Target, an HPt domain-containing protein from Nitrosopumilus: MSDEFLAVATREIGEDLAGLEAIFTICKNDRDVISNADNFQKHTHKIRGLAPMMGKASLGKISGSLDTLLKTVLPGNDVDGIFDLLSEILPFMKSLMADDACDFLAVEEKISKIQNVSN

Starting binder, an 81-residue minibinder: NSMTAKEIQSLLAYMLKQVNEAQAEKGNSPAIEEFKKNYAVAKKLADELAKLKGEGAEVLRKITEKAFMKAFRAYIEVLKE

Computed backbone of the complex, before any changes:
Amino acid sequence: MSDEFLAVATREIGEDLAGLEAIFTICKNDRDVISNADNFQKHTHKIRGLAPMMGKASLGKISGSLDTLLKTVLPGNDVDGIFDLLSEILPFMKSLMADDACDFLAVEEKISKIQNVSN
Amino acid sequence: NSMTAKEIQSLLAYMLKQVNEAQAEKGNSPAIEEFKKNYAVAKKLADELAKLKGEGAEVLRKITEKAFMKAFRAYIEVLKE
């Protein structure tokens, strides 16, 4: 495999995961998460576009689900539970870089519940 | 330690699909044009690499991987938009 491709893709995803963590660290509650949805979304957008190229299908799917939530559901809506959801999902996304075999289906189901509550 | 022609072709197709979706949503940009220019070169080389057997394949593969990396770096810039 091309060492340059792997190194560049891994660095980009790592920077985006760190960016998500940094934004979340300044959030205290659901309102803070919602207020920062655009900033979170910039990182989930990049991870969604890069992770499948590295064979990180689970990371790509979780990132895409979060990207949709951040882009289309959180703006302008009161969504209870998003802070707790991110506190669980962000460390899980980091572990998916190391081991794509983690059970992402349970996490994706939790994202779907948040999306449907705003319905 | 190296990419096959099929792997390069598949990744190029994936990137083009994402860039076309970005263009449909947000319109054209200099980053999108730069990606398409580099994509065209990498695509042609990858298609030739897929046909080539025997001697010369390693040289063509190295050239193709360099063109792929140019397209990939341009793709990253599209994603930042």
């Amino acid at each position: 495999m091309s060492d340059e491709f792997l190194a560049v893709a891994t660095r980009e995803i790592g920077e985006d995961l760190a960016g998500l963590e940094a934004i979340f660290t300044i959030c205290k509650n659901d309102r803070d998460v919602i207020s920062n949805a655009d900033n979170f979304q910039k990182h989930t957008h990049k991870i969604r576009g890069l992770a499948p190229m590295m064979g990180k299908a689970s990371l790509g799917k979780i990132s895409g689900s979060l990207d949709t939530l951040l882009k289309t559901v959180l703006p302008g809506n009161d969504v209870d539970g998003i802070f707790d959801l991110l506190s669980e999902i962000l460390p899980f996304m980091k572990s998916l870089m190391a081991d794509d075999a983690c059970d992402f289906l349970a996490v994706e189901e939790k994202i779907s519940k948040i999306q449907n509550v705003s319905n | 330690n190296s990419m096959t022609a099929k792997e390069i072709q598949s990744l190029l197709a994936y990137m083009l699909k994402q860039v076309n979706e970005a263009q449909a949503e947000k319109g054209n940009s200099p980053a999108i044009e730069e990606f398409k220019k580099n994509y065209a070169v990498a695509k042609k080389l990858a298609d030739e690499l897929a046909k080539l057997k025997g001697e010369g394949a390693e040289v063509l593969r190295k050239i193709t991987e360099k063109a792929f990396m140019k397209a990939f770096r341009a793709y990253i810039e599209v994603l930042k938009e």

The site is mostly helical and joins two stretches of the target. One includes Met1, Glu4, Phe5, Val8, Ala9 and Glu12; the other runs from His45 to Met53, with Lys71 nearby. The binder meets them chiefly with its first and third helices.

All structures and binding outcomes here are computed rather than measured. Each variant changes the template, the best design so far, and is compared with it.

## Variant 1

Changing Met15 to Trp and Glu25 to Gln is predicted to impair recognition of the target. True?

True, and severely, so the template stays. In the first helix, Trp15 rests on target Met53 as methionine did, but binder Tyr14 and Tyr75 lose touch with that residue. Neutral Gln25 gives up the salt bridge to target Lys71. Crowding, the lost charge or both could be responsible.

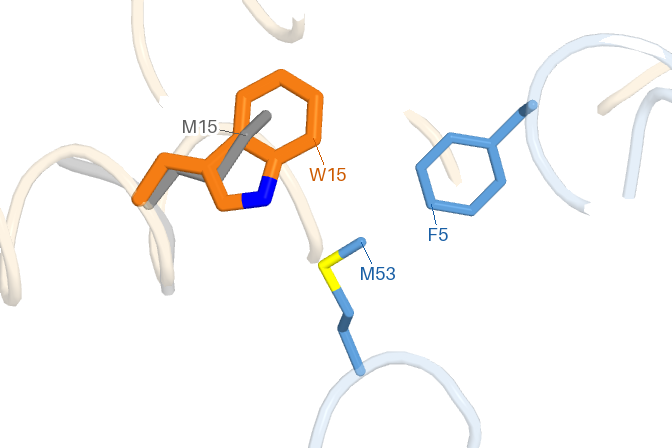
Met15 to Trp beside target Phe5 and Met53, with the old side chain gray, the new one orange and target residues blue. Only one of the repeated predictions is pictured each time, with dashes for its possible hydrogen bonds; the text goes by what most predictions agree on, which may be fewer bonds.

## Variant 2

Can changing Glu65 to Ser be regarded as beneficial for engagement of the target?

Yes, a benefit is predicted, and Ser65 enters the template. Neither side chain makes steady contact with the target from this third-helix position, so contacts do not explain the gain.

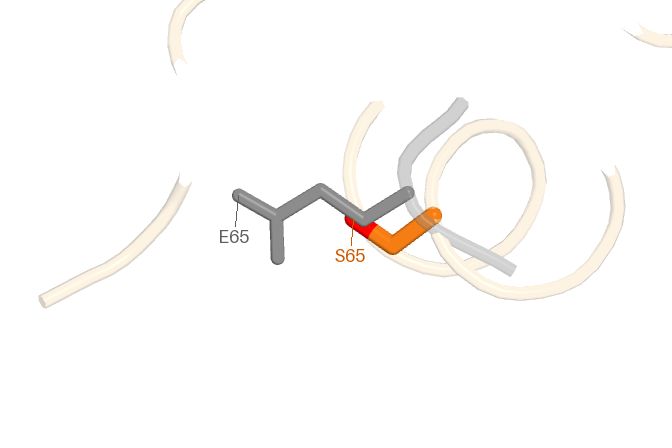
Glu65 to Ser, with no target residue close enough to draw.

## Variant 3

What consequence does changing Leu79 to Ile have for binding?

Predicted binding becomes weaker, and Leu79 stays. Both residues lie against target Lys46, Gly49 and Leu50, and binder Ser65, Phe68 and Met69 even gain contact with target Met1. The contacts offer no explanation, though isoleucine's branch near the backbone may suit the third helix less well.

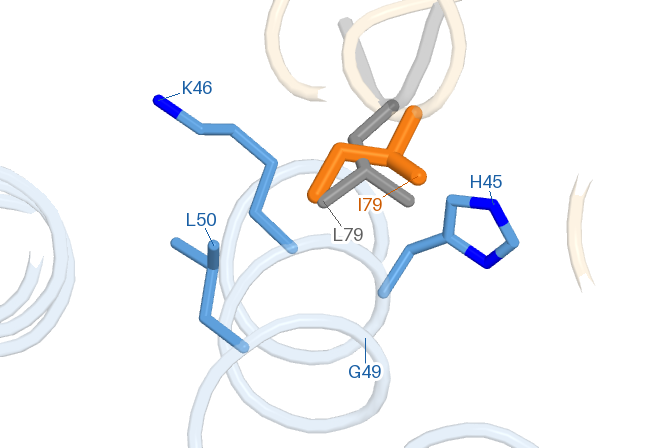
Leu79 to Ile beside target His45, Lys46, Gly49 and Leu50.

## Variant 4

Changing Ala22 to Glu and Lys80 to Arg is predicted to impair recognition. True?

Not true; predicted recognition improves, and both changes are kept. Glu22, in the first helix, hydrogen-bonds to target His45, where alanine had no steady contact. Arg80, in the third, still leans on target Lys46 despite their like charges and adds a salt bridge to target Glu12. Binder Tyr75 also gains contact with target Leu50. Either new polar link could help.

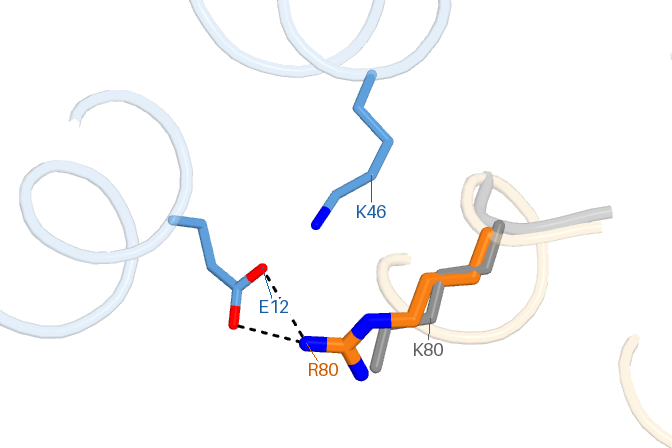
Lys80 to Arg with target Glu12 and Lys46.

## Variant 5

Can changing Ala71 to Val be regarded as beneficial?

No, it is predicted to be inconsequential, and Ala71 stays. Neither residue steadily touches the target from this spot in the third helix, so the extra bulk apparently adds nothing.

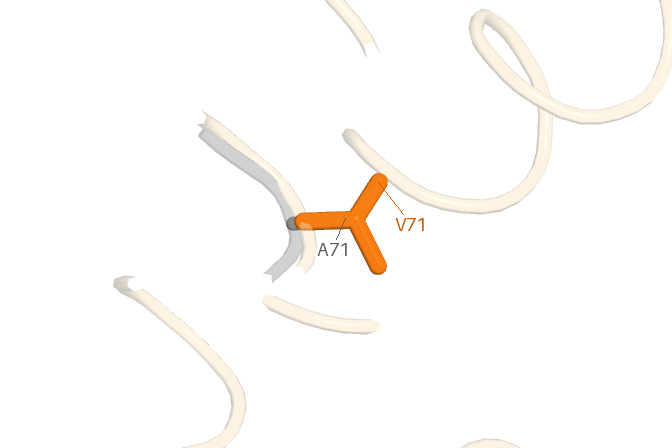
Ala71 to Val, with no target residue near enough to show.

## Variant 6

What happens to binding when Phe72 and Arg73 both change to Trp?

Predicted binding becomes far weaker, and both changes are dropped. Trp72 meets the same hydrophobic patch as phenylalanine: target Phe5, Val8, Ala9, Leu50 and Met53. Trp73 trades a salt bridge with target Glu4 for contact with target Val8, and binder Tyr75 loses target Leu50. Two bulky rings may crowd the third helix's binding face, and the lost charge may add to the cost.

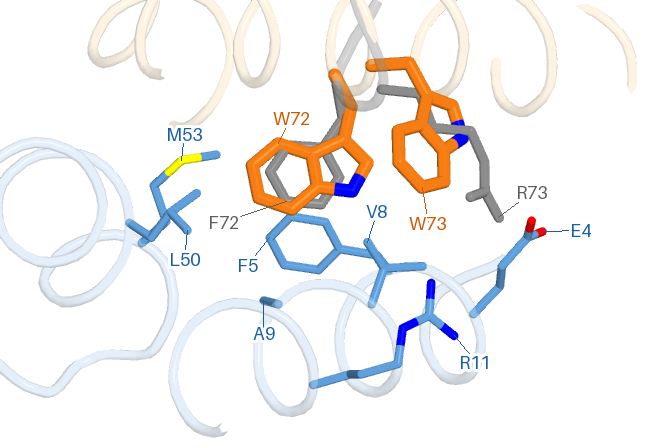
Phe72 to Trp and Arg73 to Trp among target Glu4, Phe5, Val8, Ala9, Arg11, Leu50 and Met53.

## Variant 7

Changing Phe72 to Ser and Tyr75 to Glu is predicted to impair recognition. True?

True, drastically, and the template stands. Phe72 covered the hydrophobic patch, while Tyr75 lay against target Gly49, Leu50 and Met53 and hydrogen-bonded to that glycine's backbone. The variant cannot be placed reliably on the target, so its contacts are unknown. A small polar residue and a charged one probably cannot replace two rings on so nonpolar a surface.

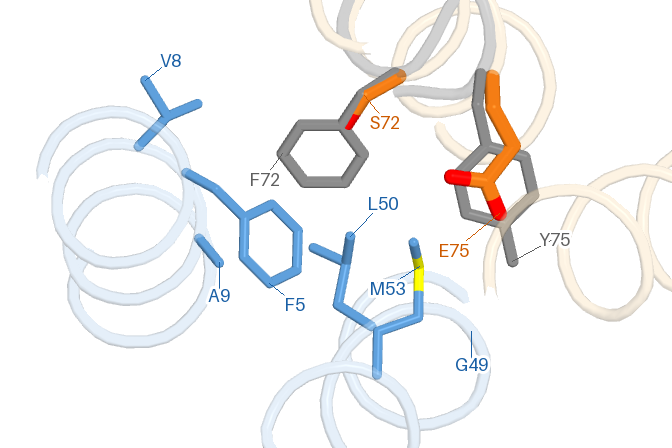
Phe72 to Ser and Tyr75 to Glu, overlaid on the template's pose, near target Phe5, Val8, Ala9, Gly49, Leu50 and Met53.

## Variant 8

Can changing Phe72 to His be regarded as beneficial?

No, it is predicted to be detrimental, and Phe72 stays. Histidine keeps target Phe5 and Met53 but loses Val8, Ala9 and Leu50. Its smaller, more polar ring seems to cover the patch less well.

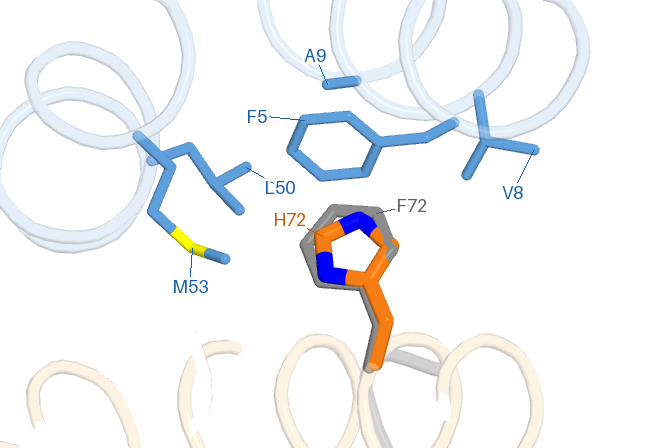
Phe72 to His facing target Phe5, Val8, Ala9, Leu50 and Met53.

## Variant 9

What consequence does changing Leu11 to Ile and Phe68 to Met have for binding?

Predicted binding weakens, so neither is kept. In the first helix, Leu11 spans target Phe5 and Met53, whereas Ile11 reaches only Phe5. In the third, Met68 still touches target Phe5 but lacks a ring to set against it. Either change might loosen the packing.

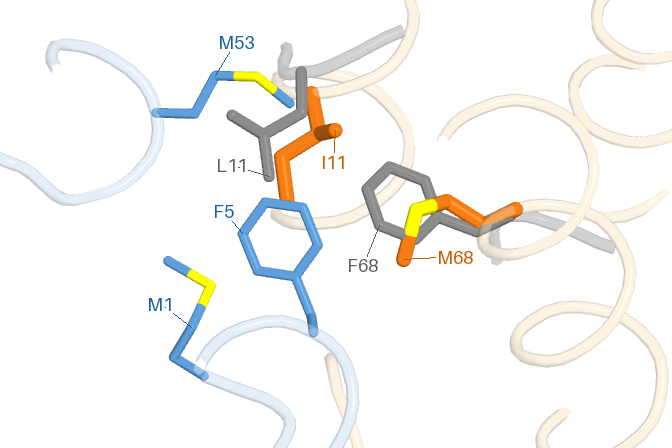
Leu11 to Ile and Phe68 to Met near target Met1, Phe5 and Met53.

## Variant 10

Changing Met3 to Lys is predicted to impair recognition. True?

Not true; predicted recognition stays about steady, and the template is unchanged. Met3, in a loop at the binder's start, touches target Met1 and Ser2, while lysine finds no steady partner. These peripheral contacts appear to matter little.

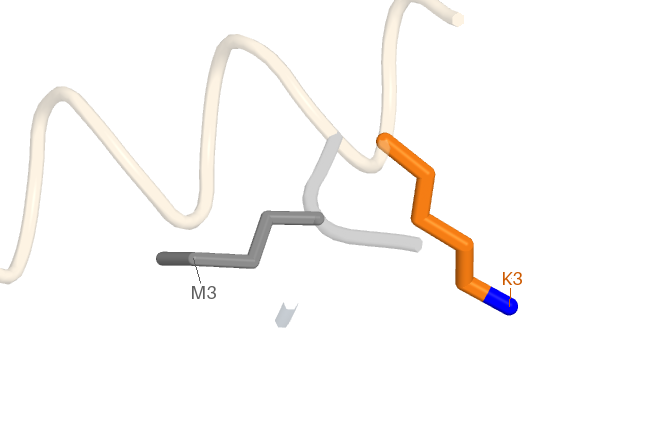
Met3 to Lys, with the old binder overlaid on the new pose and no target residue close enough to draw.

## Variant 11

Can changing Glu22 to Arg and Phe68 to Leu be regarded as beneficial?

No, the pair is predicted to be detrimental and is dropped. Arg22 touches target His45 without glutamate's hydrogen bond, Leu68 no longer reaches target Phe5, and binder Tyr75 loses target Leu50. The missing bond and the missing ring are both plausible causes.

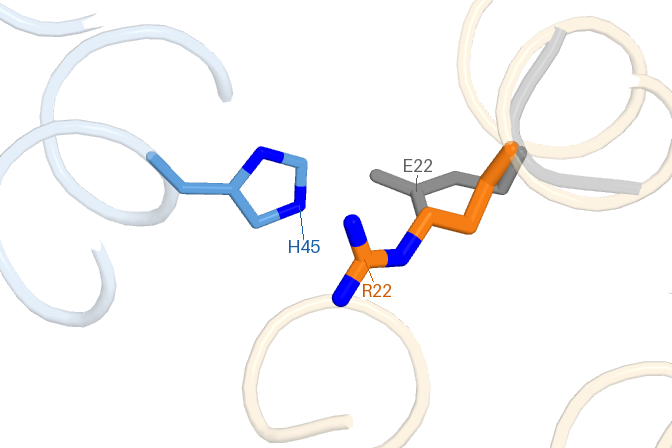
Glu22 to Arg beside target His45.

## Variant 12

What consequence does changing Tyr14 to Phe have for binding?

Essentially none is predicted, and Tyr14 stays. Removing the hydroxyl from this first-helix residue ends its hydrogen bonds to the backbone of target Arg48 and Gly49, and binder Tyr75 loses target Leu50. The ring still rests on target Pro52 and Met53, which seems to be enough.

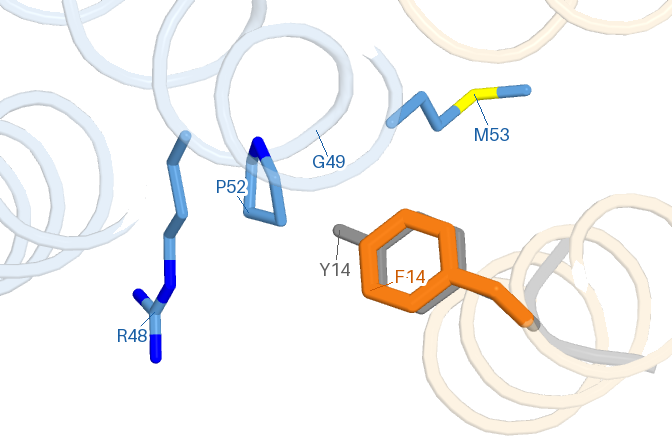
Tyr14 to Phe with target Arg48, Gly49, Pro52 and Met53.

## Variant 13

Changing Tyr14 to Phe and Leu79 to Tyr is predicted to impair recognition. True?

True, so the template stays. Phe14 again keeps its packing and loses its hydrogen bonds. As that alone made little difference, Tyr79 is the likelier cause. It touches target His45 and Lys46 but gives up Gly49 and Leu50, perhaps being too large for leucine's place. Binder Arg80 also stops leaning on target Lys46.

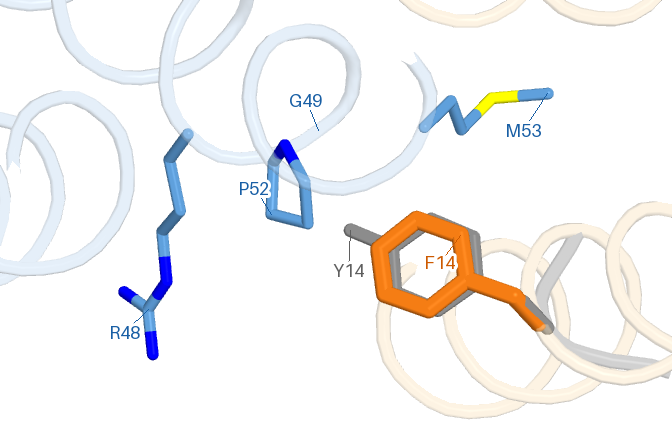
Tyr14 to Phe near target Arg48, Gly49, Pro52 and Met53.

## Variant 14

Can changing Leu60 to Lys be regarded as beneficial?

Yes, it is predicted to be beneficial, and Lys60 joins the template. This third-helix position has no steady target contact before or after, so contacts leave the gain unexplained. An indirect effect through the binder's fold or charge is possible.

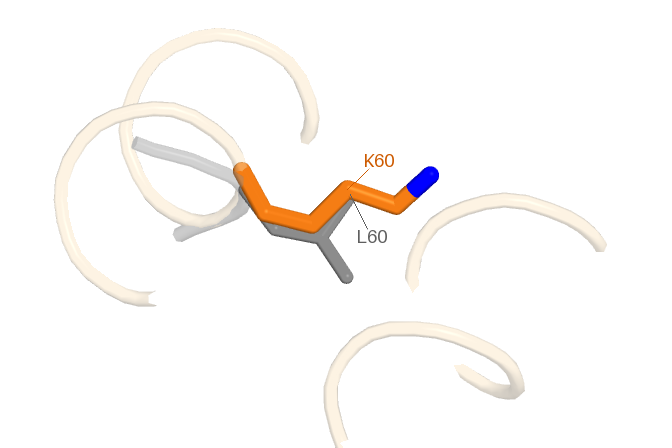
Leu60 to Lys, with no target residue within drawing range.

## Variant 15

What happens to binding when Tyr14 changes to Glu and Arg80 to Leu?

Predicted binding becomes weaker, and neither is adopted. Glu14 only grazes target Pro52 and Met53 and loses the hydrogen bond to target Gly49. Leu80 still touches target Lys46 but cannot form the salt bridge with target Glu12, and binder Tyr75 loses target Leu50. Since Phe14 is tolerated, the missing ring is a suspect, but Leu80 may contribute too.

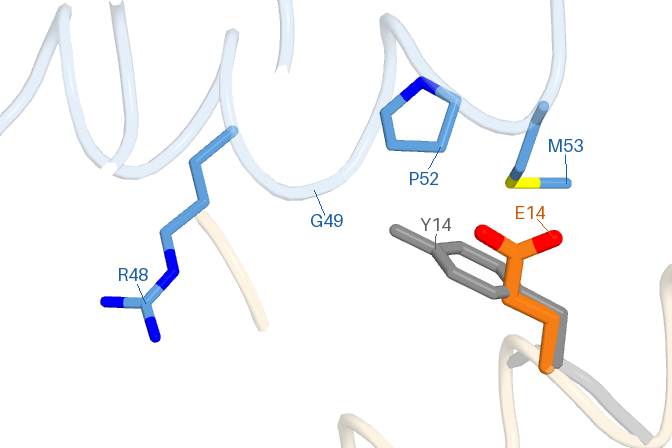
Tyr14 to Glu beside target Arg48, Gly49, Pro52 and Met53.

## Variant 16

Changing Met15 to Phe is predicted to impair recognition. True?

True, and Met15 stays. Phenylalanine gives up target Met53 and merely brushes target Phe5. Binder Tyr75 loses Met53 too, as it did in the Trp15 variant, while binder Met3 and Ser65 lose target Phe5 and Met1, respectively. Flexible methionine seems to fit here better than a rigid ring.

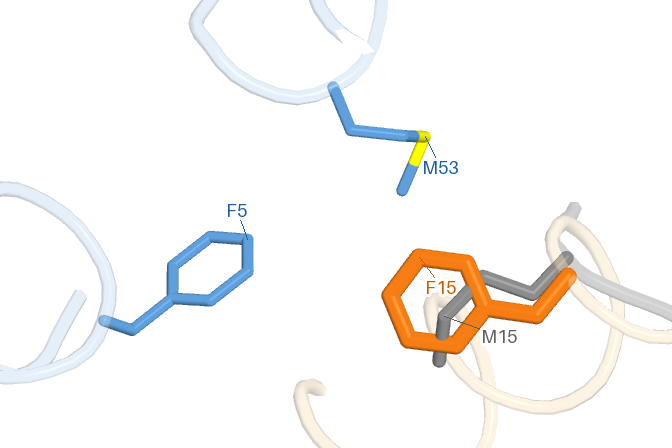
Met15 to Phe with target Phe5 and Met53.

## Variant 17

Can changing Met69 to Arg be regarded as beneficial?

No, it is predicted to be detrimental, and Met69 stays. From the third helix, methionine touches target Met1, Glu4, Phe5 and Val8. Arginine keeps only Glu4, forming a salt bridge with it, and binder Met3 loses target Phe5. The charge pair apparently cannot repay the lost hydrophobic packing.

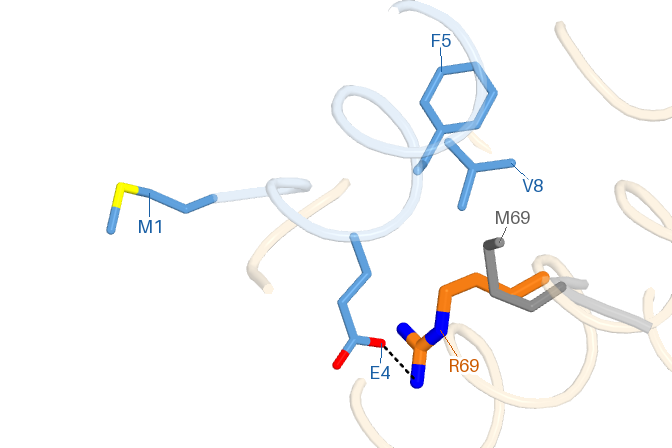
Met69 to Arg among target Met1, Glu4, Phe5 and Val8.

## Variant 18

What consequence does changing Tyr14 to Phe have now that the template carries Lys60?

Predicted binding is again about the same, and Tyr14 stays. Phenylalanine touches target Gly49 instead of hydrogen-bonding to its backbone, and keeps target Pro52 and Met53. Binder Met3, Ser65 and Tyr75 lose target Phe5, Met1 and Leu50, respectively, at no evident cost. The hydroxyl again looks dispensable.

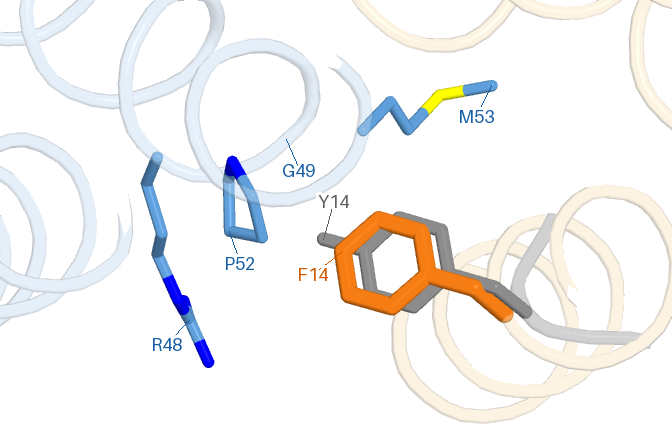
Tyr14 to Phe against target Arg48, Gly49, Pro52 and Met53.

## Variant 19

Changing Arg80 to Glu is predicted to impair recognition. True?

Not true; predicted recognition holds about steady, and Arg80 stays. Arginine pairs with target Glu12 while sitting near the like-charged target Lys46. Glutamate does the reverse, pairing with Lys46 while near Glu12. Each has one attraction and one repulsion, which may explain the tie.

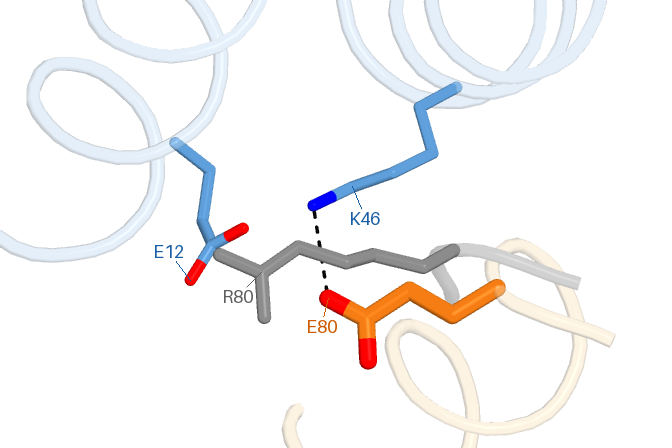
Arg80 to Glu with target Glu12 and Lys46.

## What this target wants

The best design overall carries Ala22 to Glu, Leu60 to Lys, Glu65 to Ser and Lys80 to Arg. It is predicted to bind far better than the starting design, with a confidently modelled interface.

Final binder: NSMTAKEIQSLLAYMLKQVNEEQAEKGNSPAIEEFKKNYAVAKKLADELAKLKGEGAEVKRKITSKAFMKAFRAYIEVLRE

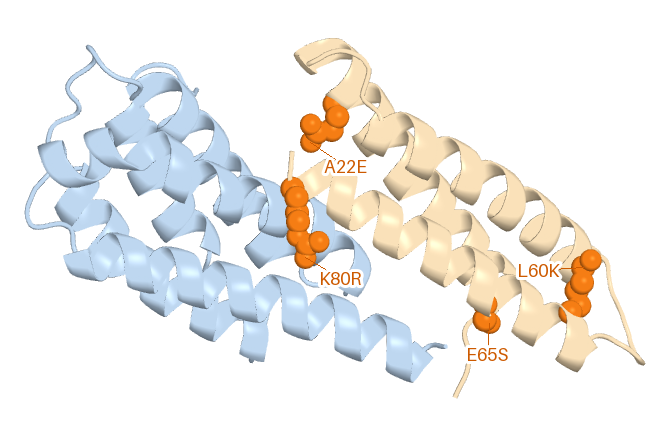
The final complex, with the target pale blue, the binder pale orange and side chains that differ from the start as orange spheres.

The predictions favor a closely fitted hydrophobic core around target Phe5 and Met53. On the binder, that means phenylalanine at 72, flexible methionines at 15 and 69, leucine at 79, and Tyr or Phe at 14. Leu11, Phe68 and Tyr75 also look worth keeping, though they were changed only in pairs.

Around that core, the favored design has polar partners: Glu22 for target His45, Glu25 for target Lys71 and Arg73 for target Glu4, none tested alone. Binder position 80 accepts either charge. Ser65 and Lys60 are favored for reasons the contacts do not reveal, although Ser65 touches target Met1 in the final model.

The predictions argue against rings at binder position 15, Ile or Tyr at 79, and polar or charged replacements at 69 and 72, even when a salt bridge is gained. Paired tryptophans at 72 and 73 fare very poorly as well, suggesting that fit matters more here than hydrophobic bulk.